# Editing an antibody Fv against an HNH nuclease domain-containing protein

The target was an HNH nuclease domain-containing protein: MNNRKKRDNKLYSVTRKQAYERDNGQCVICGYRAEQCHHIVFRSQGGLSDLRNLACLCMQCHNQAHGVFAKEIRKHLLEEIEKRTDEYEKMQN

The starting Fv, with each chain numbered sequentially, was: VH: QVQLQESGPGLVKPSETLSLTCTVSGFSLSFYGLHWVRQAPGKGLEWLGVIYWSGGTDYNTPFTSRLTISVDTSKNQFSLKLSSVTAADTAVYYCARAIFHIFLHWGQGTLVTVSS VL: EIVLTQSPDFQSVTPKEKVTITCRASQSVRFNLHWYQQKPDQSPKLLIKHTSELYSGIPSRFSGSGSGTDFTLTINSLEAEDAATYYCQQVNSYPYTFGQGTKLEIK

Backbone model:
């Protein structure tokens, strides 16, 4: 594991918890319980663990995010998560 | 152009089962929740429950014993069944599509009257 | 169950006036609060999502603020077309709940 990946893993250990708090333990798409923390831009595509690249999803929505609708879902998630994170950060201050 | 259309009988007798269908069109993605909301005449909005495209459901507490929401993904249809109805169940019933927990699209509503 | 209490229940208002509607939650809903407008014989229409985000196509005279348990919908310069009933909705936890509604009428 290279140094960049090690730094991102340390970031993820913090931002994963923040994503669950921001998303209230729910899938941000459909409202079912969160079953994983999804990287909106995939790690395999260079996506990092910044909070604005993370969304809690249920398994059904996560599977769709990796399926034929991946590009459209990514676009909508980035827009929604940006706004949710703006509101979340206001609450932290 | 997402459209939702409620359909079903407008009159139901007390003690019988109220049955409604919501048909969804103009929607190519299957990642949403379909909600049922009702509004008694002159009253506010009451959330009844949700069905997810996977078939899972969550119901409002007073309705857990009487309410069934189901989906037919091959027809893009969702159904509501409310058993043992009384006059208190008289309301306009809406289906609404939520994405990101936001009720962006509502059907026009259908009035169901519970009367002998 | 999270109870949302709106204030006022009813207000008769003059055009061009500033109108403030409050929504108070029985427990924190964080930022998971939306505002809807409903005109007679119509379905509800989204105005504001996530406490303060104006939905596309909604006039800028509408705004929202608050967090946690206390939320406000403001109409800065009321227009006649704004006569309607307004509802807050929490989506922080099931069951989702609505406030009892605030009816605005034009004097």

All structures and changes in binding described here were predicted by computer, and none was measured in the lab.

## The light-chain loops and their heavy-chain partners

In round 1, light Arg30Phe and light Phe31Lys, applied to the starting binder, were predicted to be highly detrimental to binding. Light Arg30 had hydrogen-bonded to the backbone of target Glu21 and Arg22, while light Phe31 lay against target Arg84, Glu87, Tyr88 and Met91. The variant could not be placed reliably, so its contacts were unknown. The starting design remained the parent sequence, the best so far and the base for the next edits.

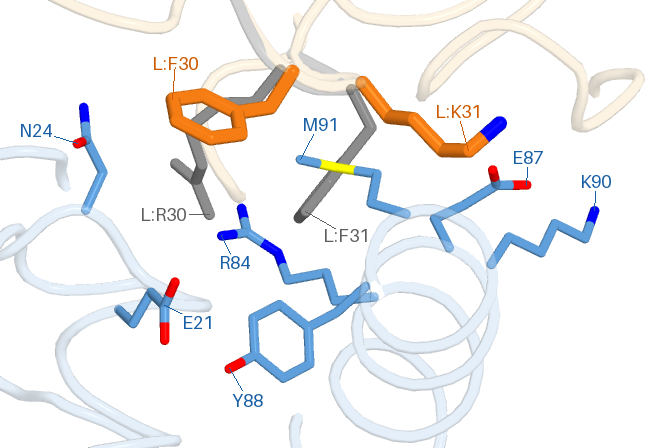
Light Arg30Phe and Phe31Lys overlaid on the earlier pose near target Glu21, Arg84, Tyr88 and Met91, with old side chains gray, new ones orange and target residues blue. Each close-up shows one of several predicted models, with close polar atoms joined by dashes; the text goes by what most predictions agree on, which may be fewer bonds.

In round 2, heavy Tyr52Phe with light Arg30Lys favored predicted binding. Heavy Phe52 still covered target Cys30, Gly31 and Tyr32, suggesting that the hydroxyl was dispensable. Light Lys30 kept the contacts with target Glu21 and Met91 but traded the Arg22 hydrogen bond for one to Asn24. Either edit could have been responsible, and both were carried forward.

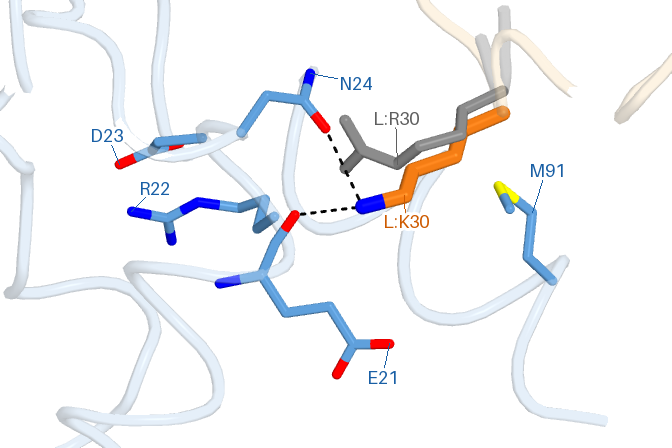
Light Arg30Lys beside target Glu21, Arg22, Asn24 and Met91.

Round 3 combined heavy Ile99Leu, light Phe31Gln and light Tyr96Ser, which made the modelled interaction weaker than that of the parent sequence. Light Gln31 hydrogen-bonded to target Glu87 but gave up most of the ring's broad packing, and the short light Ser96 lost the bond to target Gln26. Heavy residue 99 only grazed target Ile29 in either form, so the light-chain losses seemed the likelier cause.

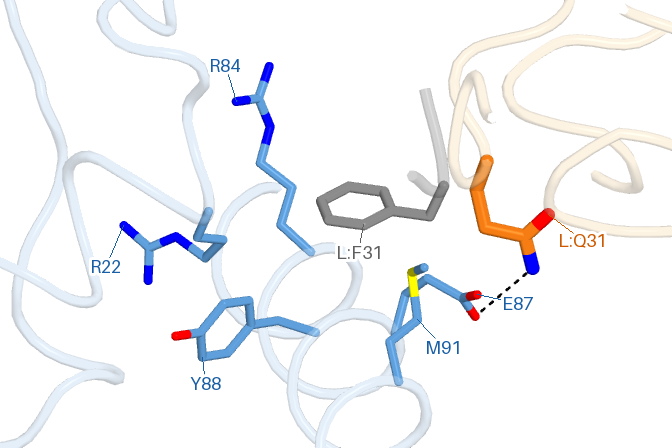
Light Phe31Gln with target Arg22, Arg84, Glu87, Tyr88 and Met91.

In round 4, light Tyr96Arg alone was predicted to be beneficial for binding, and it joined the parent sequence. Arginine hydrogen-bonded to target Gln26 as tyrosine had, a reach that serine had lacked. Nearby, light Asn92 replaced light Asn32 as a partner for target Asn24. These small shifts did not clearly explain the gain.

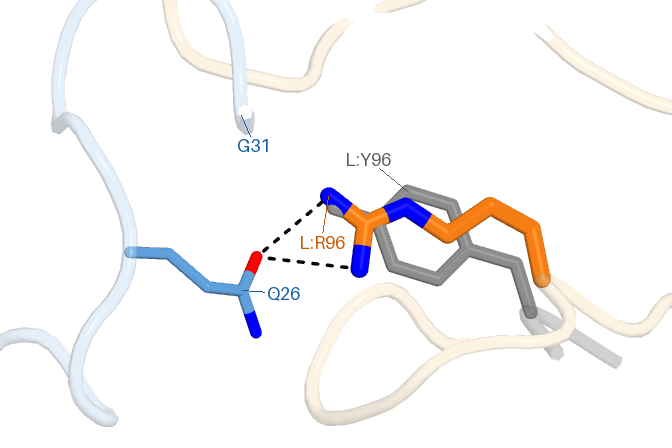
Light Tyr96Arg beside target Gln26 and Gly31.

In round 5, heavy Ser30Gln, light Glu53Thr and light Asn92Val together favored binding in the prediction, and all were kept. Heavy Gln30 still only brushed target Gln64, and light Thr53 rested on target Lys83 as the glutamate had. Light Val92 lost the side-chain bond to target Asn24 but retained a backbone bond to Gln26, which needs no polar side chain. Light Asn32 regained its bond to target Asn24, and light His50 added one to target Arg84. No single edit could be credited.

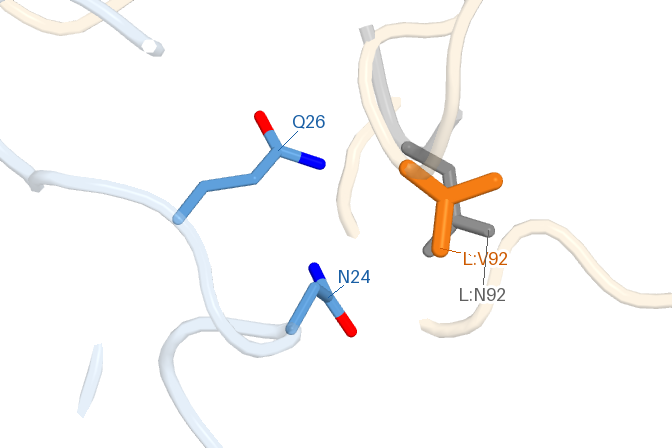
Light Asn92Val beside target Asn24 and Gln26.

## Heavy His101 and target Arg84

Relative to the parent sequence, heavy His101Phe and light His50Asp in round 6 made the computed interaction neither stronger nor weaker, and they were not kept. Heavy Phe101 could not repeat histidine's bond to the backbone of target Cys27, but it packed against target Gln26, Val28 and Arg84. Light Asp50 formed a salt bridge with target Arg84 while sitting near the like-charged Glu80. Gains and costs may have cancelled.

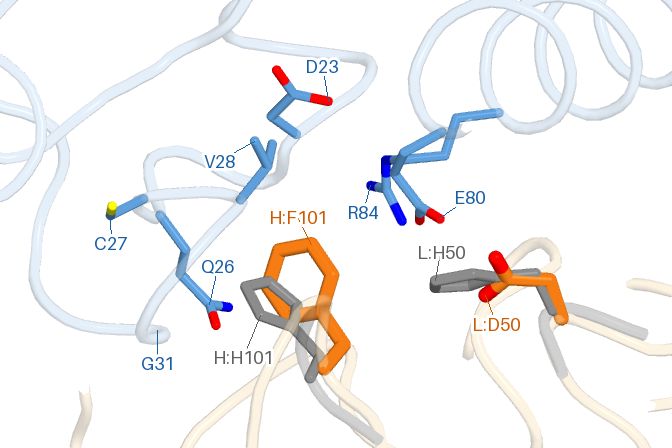
Heavy His101Phe and light His50Asp among target Gln26, Cys27, Val28, Glu80 and Arg84.

In round 7, heavy His101Glu, light Asn32Leu and light Thr53Gln were predicted to be detrimental to binding. Heavy Glu101 gained a salt bridge to target Arg84 but abandoned the target loop from Gln26 to Gly31, and Arg84 lost its bonds to heavy Phe100 and light His50. Light Leu32 touched target Asn24 without hydrogen bonding, while light Gln53 stayed on target Lys83. The new charge pair apparently did not repay the losses.

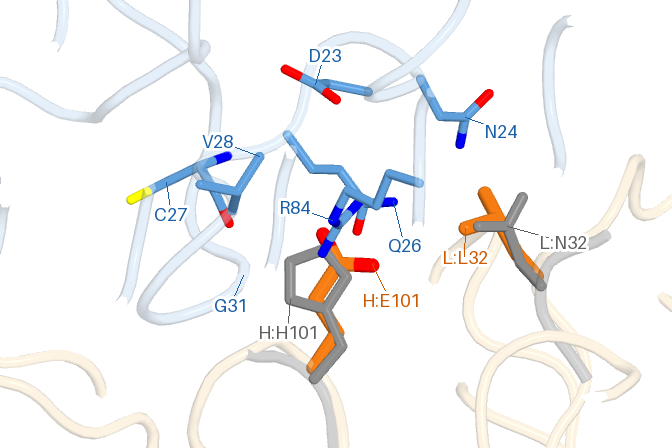
Heavy His101Glu and light Asn32Leu with target Asn24, Gln26, Cys27, Val28 and Arg84.

## The heavy CDR2 and CDR3 loops

In round 8, heavy Trp53Ser and heavy Ser54Asn were computed to be binding-neutral, leaving the parent sequence unchanged. Removing the large indole cost most of the packing on target Gln60, but heavy Asn54 stayed against target Tyr32 and added a backbone hydrogen bond to Gln60. The tryptophan appeared replaceable, at least in this pairing.

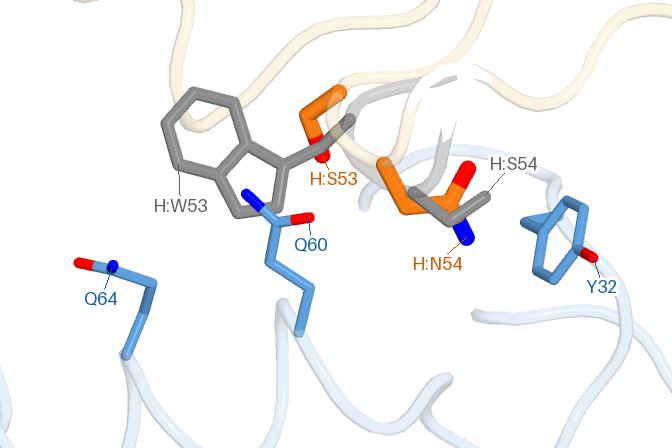
Heavy Trp53Ser and Ser54Asn near target Tyr32, Gln60 and Gln64.

In round 9, heavy Phe100Arg, heavy His101Glu and light Phe31Asp made the predicted interaction far weaker. Heavy Phe100 had nestled between target Val28 and Ile29 in a loop and His76 and Glu80 on a helix. No dependable arrangement emerged for the variant. Each edit put a charge where a ring had packed, and the cost of stripping water from charged groups was a plausible cause.

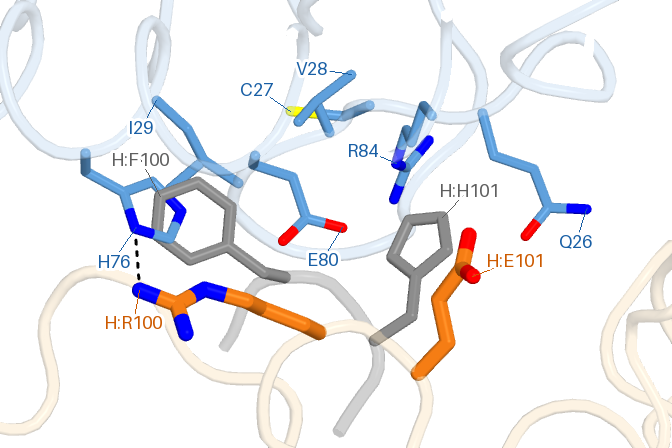
Heavy Phe100Arg and His101Glu with target Gln26, Val28, Ile29, His76, Glu80 and Arg84.

In round 10, heavy Phe100Ile on its own was predicted to be highly detrimental to binding. Isoleucine preserved the main-chain hydrogen bond with target Ile29 and the contact with Glu80. It lost the packing on target Val28, Ile29 and His76, along with the backbone bond to Arg84. Hydrophobicity alone was evidently insufficient, perhaps because a short, branched side chain could not fill the space of a flat ring.

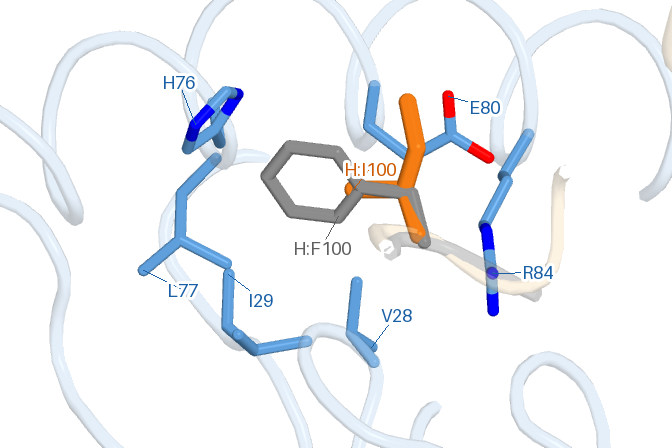
Heavy Phe100Ile among target Val28, Ile29, His76, Leu77, Glu80 and Arg84.

## Heavy CDR1 and light CDR3

Applied to the parent sequence in round 11, heavy Leu29Ile, heavy Tyr32Asn, heavy Ser54Ile and light Tyr94Arg strongly disfavored predicted binding. Light Tyr94 had lain against target Gly31 and bonded to its backbone. On the heavy chain, Leu29 had touched target Phe69 and Glu72, Ser54 had met target Tyr32, and heavy Tyr32 had skimmed target Cys30. With the variant's placement uncertain, contacts could not identify the cause.

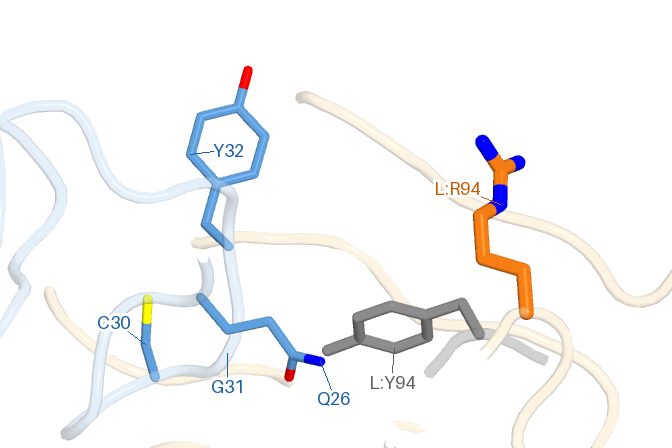
Light Tyr94Arg overlaid on the earlier pose beside target Gln26, Cys30, Gly31 and Tyr32.

In round 12, heavy Leu29Ile alone left the modelled interaction about as strong as before, and it was not kept. Isoleucine held on to target Glu72 but let go of Phe69, a contact that seemed to matter little. This suggested that the drop in round 11 had come from the other edits or from their combination.

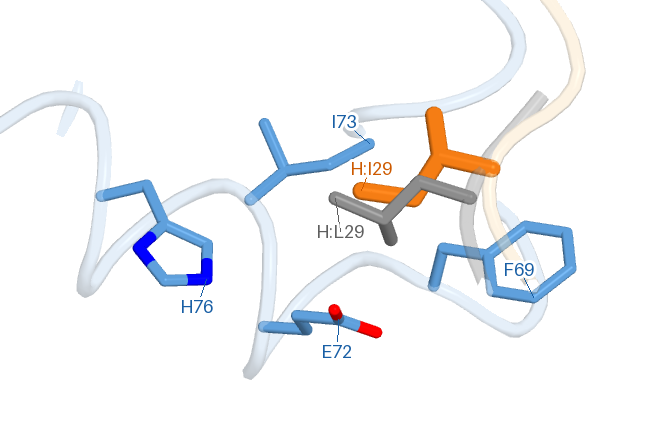
Heavy Leu29Ile near target Phe69, Glu72, Ile73 and His76.

## Along the target helices

In round 13, light Asn32Ser, Lys49Asn and His50Lys were predicted to be highly detrimental to binding. The shorter light Ser32 no longer reached target Asn24, and light Asn49 lost the framework lysine's salt bridge with target Glu80. Light Lys50 paired with target Glu80 and Glu87 but brought its positive charge close to Arg84, which lost its bond to the heavy Phe100 backbone. On a helix of mixed charge, repulsion and lost contacts may have outweighed the new salt bridges.

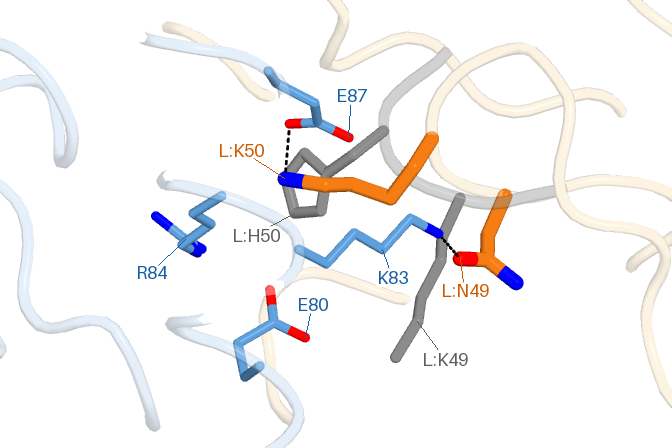
Light His50Lys and Lys49Asn facing target Glu80, Lys83, Arg84 and Glu87.

In round 14, heavy Leu29Ile with heavy Phe31Ile was binding-neutral in the prediction, so the parent sequence stood. Heavy Phe31 had contacted target Ile29, Cys61, Gln64 and Ile73, whereas isoleucine kept only Gln64. Heavy Ile29 made no consistent contact. That so much packing could go without a clear cost implied that this patch contributed only modestly.

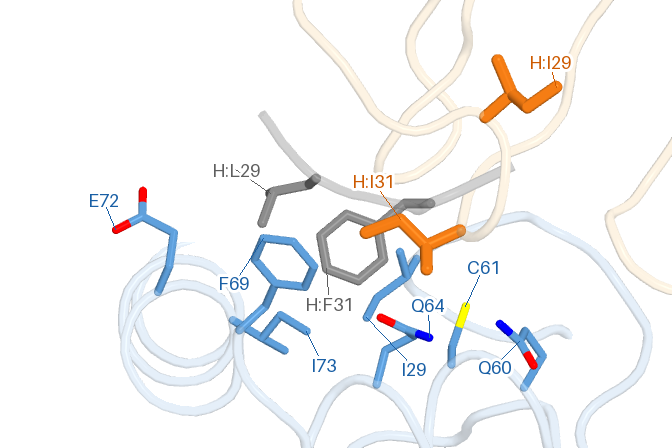
Heavy Phe31Ile and Leu29Ile with target Ile29, Cys61, Gln64, Phe69, Glu72 and Ile73.

Relative to the parent sequence, heavy Phe100Ser in round 15 made the computed interaction weaker. Serine lost most of the ring's packing, but it hydrogen-bonded to target His76 and the Val28 backbone and preserved the backbone bonds to target Ile29 and Arg84. Those polar contacts may explain why it cost less than isoleucine had, although neither matched phenylalanine.

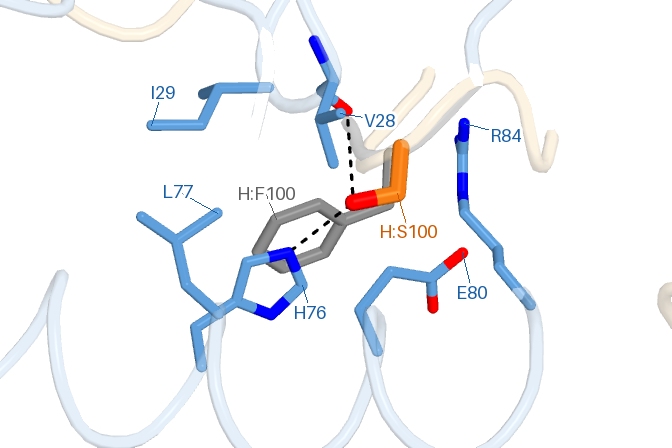
Heavy Phe100Ser among target Val28, Ile29, His76, Glu80 and Arg84.

## Around target Ile29 and Gly31

In round 16, heavy Phe31Ile, Ala98Gly and Ile99Leu, together with light Tyr94Trp, were predicted to be beneficial for binding, and all entered the parent sequence. Heavy Ile31 now touched target Ile29, Cys61 and Gln64, while heavy Gly98 and Leu99 only grazed target Ile29. Light Trp94 reproduced tyrosine's packing and hydrogen bond at target Gly31.

The new contacts arose at unedited positions. Heavy His101 gained a bond to the target Val28 backbone and packing against Arg84, and heavy Gln30 made a backbone bond to target Gln60. A more flexible heavy CDR3 may have settled closer, but no edit was tested alone.

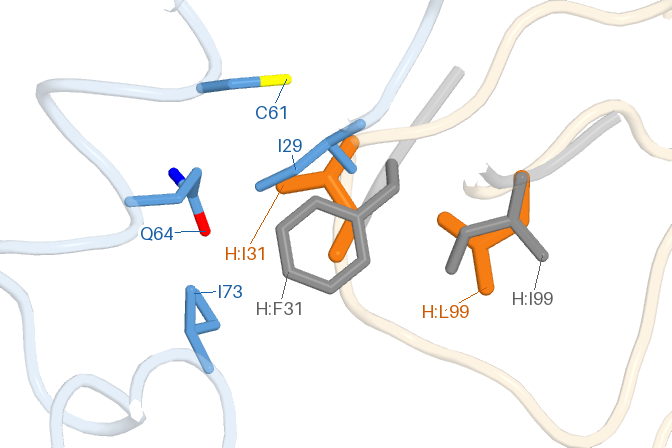
Heavy Phe31Ile and Ile99Leu near target Ile29, Cys61, Gln64 and Ile73.

In round 17, heavy Ile31Ser, Gly56Tyr and His101Phe with light Lys30Asp strongly disfavored predicted binding. The variant had no trustworthy placement, so explanations were tentative. Heavy Phe101 could not offer histidine's bonds to target Cys27 and Val28, and light Asp30 could not donate lysine's bond to the target Glu21 backbone. The other edits shrank a packing side chain and added bulk near target Tyr32.

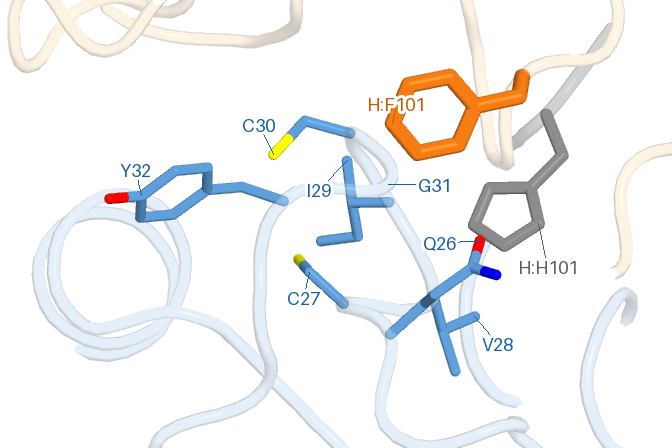
Heavy His101Phe overlaid on the earlier pose along the target loop from Gln26 to Tyr32.

## The light chain at target Glu87

In round 18, light Phe31Ile and light Ser52His made the modelled interaction weaker and were dropped. Of the ring's contacts with target Arg84, Glu87, Tyr88 and Met91, isoleucine retained only Glu87, much as glutamine had in round 3. Light His52 lost serine's hydrogen bond to target Glu87, and light His50 came away from target Arg84. Either edit could have loosened the hold on this helix.

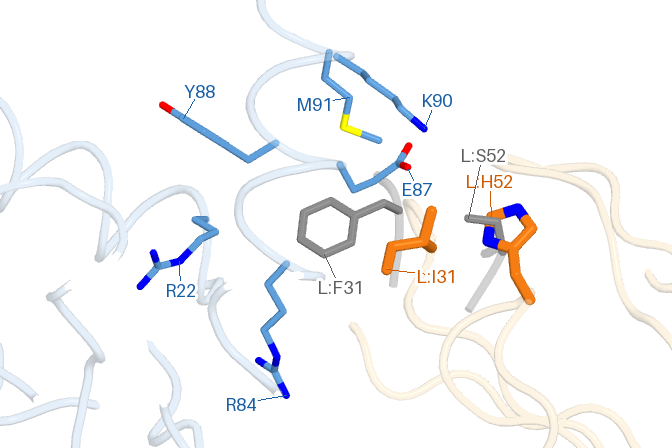
Light Phe31Ile and Ser52His facing target Arg84, Glu87, Tyr88 and Met91.

## The whole interface

The best design came from round 16. It had a confidently modelled interface and was predicted to bind far better than the start. It carried heavy Ser30Gln, Phe31Ile, Tyr52Phe, Ala98Gly and Ile99Leu, plus light Arg30Lys, Glu53Thr, Asn92Val, Tyr94Trp and Tyr96Arg.

Its sequence was: VH: QVQLQESGPGLVKPSETLSLTCTVSGFSLQIYGLHWVRQAPGKGLEWLGVIFWSGGTDYNTPFTSRLTISVDTSKNQFSLKLSSVTAADTAVYYCARGLFHIFLHWGQGTLVTVSS VL: EIVLTQSPDFQSVTPKEKVTITCRASQSVKFNLHWYQQKPDQSPKLLIKHTSTLYSGIPSRFSGSGSGTDFTLTINSLEAEDAATYYCQQVVSWPRTFGQGTKLEIK

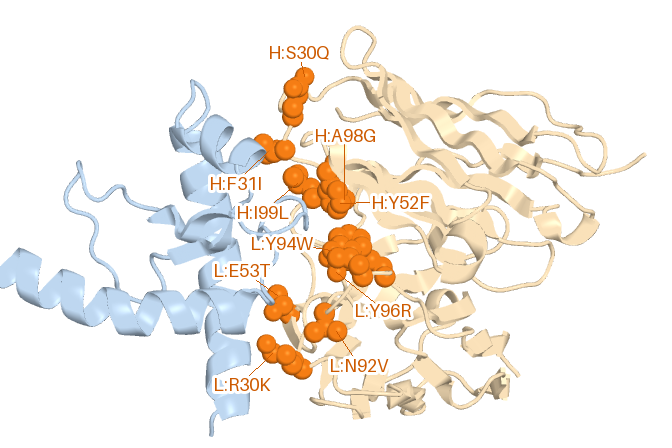
The final complex, with the target pale blue, the binder pale orange and side chains that differ from the start as orange spheres.

The predictions most clearly favored phenylalanine at heavy 100, bridging the target loop at Val28 and Ile29 and the helix at His76 and Glu80. They also favored phenylalanine at light 31, spread across target Arg84, Glu87, Tyr88 and Met91. Every variant that replaced it fared worse, though each included other edits.

Along the target stretch from Glu21 to Tyr32, the preferred side chains were rings and hydrogen-bond donors: histidine at heavy 101, phenylalanine at heavy 52, lysine at light 30, tryptophan or tyrosine at light 94, and arginine at light 96, the only gain traced to a single edit. Against the charged helix, the favored set was light Lys49, His50 and Ser52, with histidine able to bond to both target Glu80 and Arg84. Heavy positions 29, 31 and 53 appeared more tolerant.

The changes to avoid, by these predictions, were replacing the central rings with charged, small or branched side chains, and giving up established packing and hydrogen bonds for a new salt bridge around target Arg84.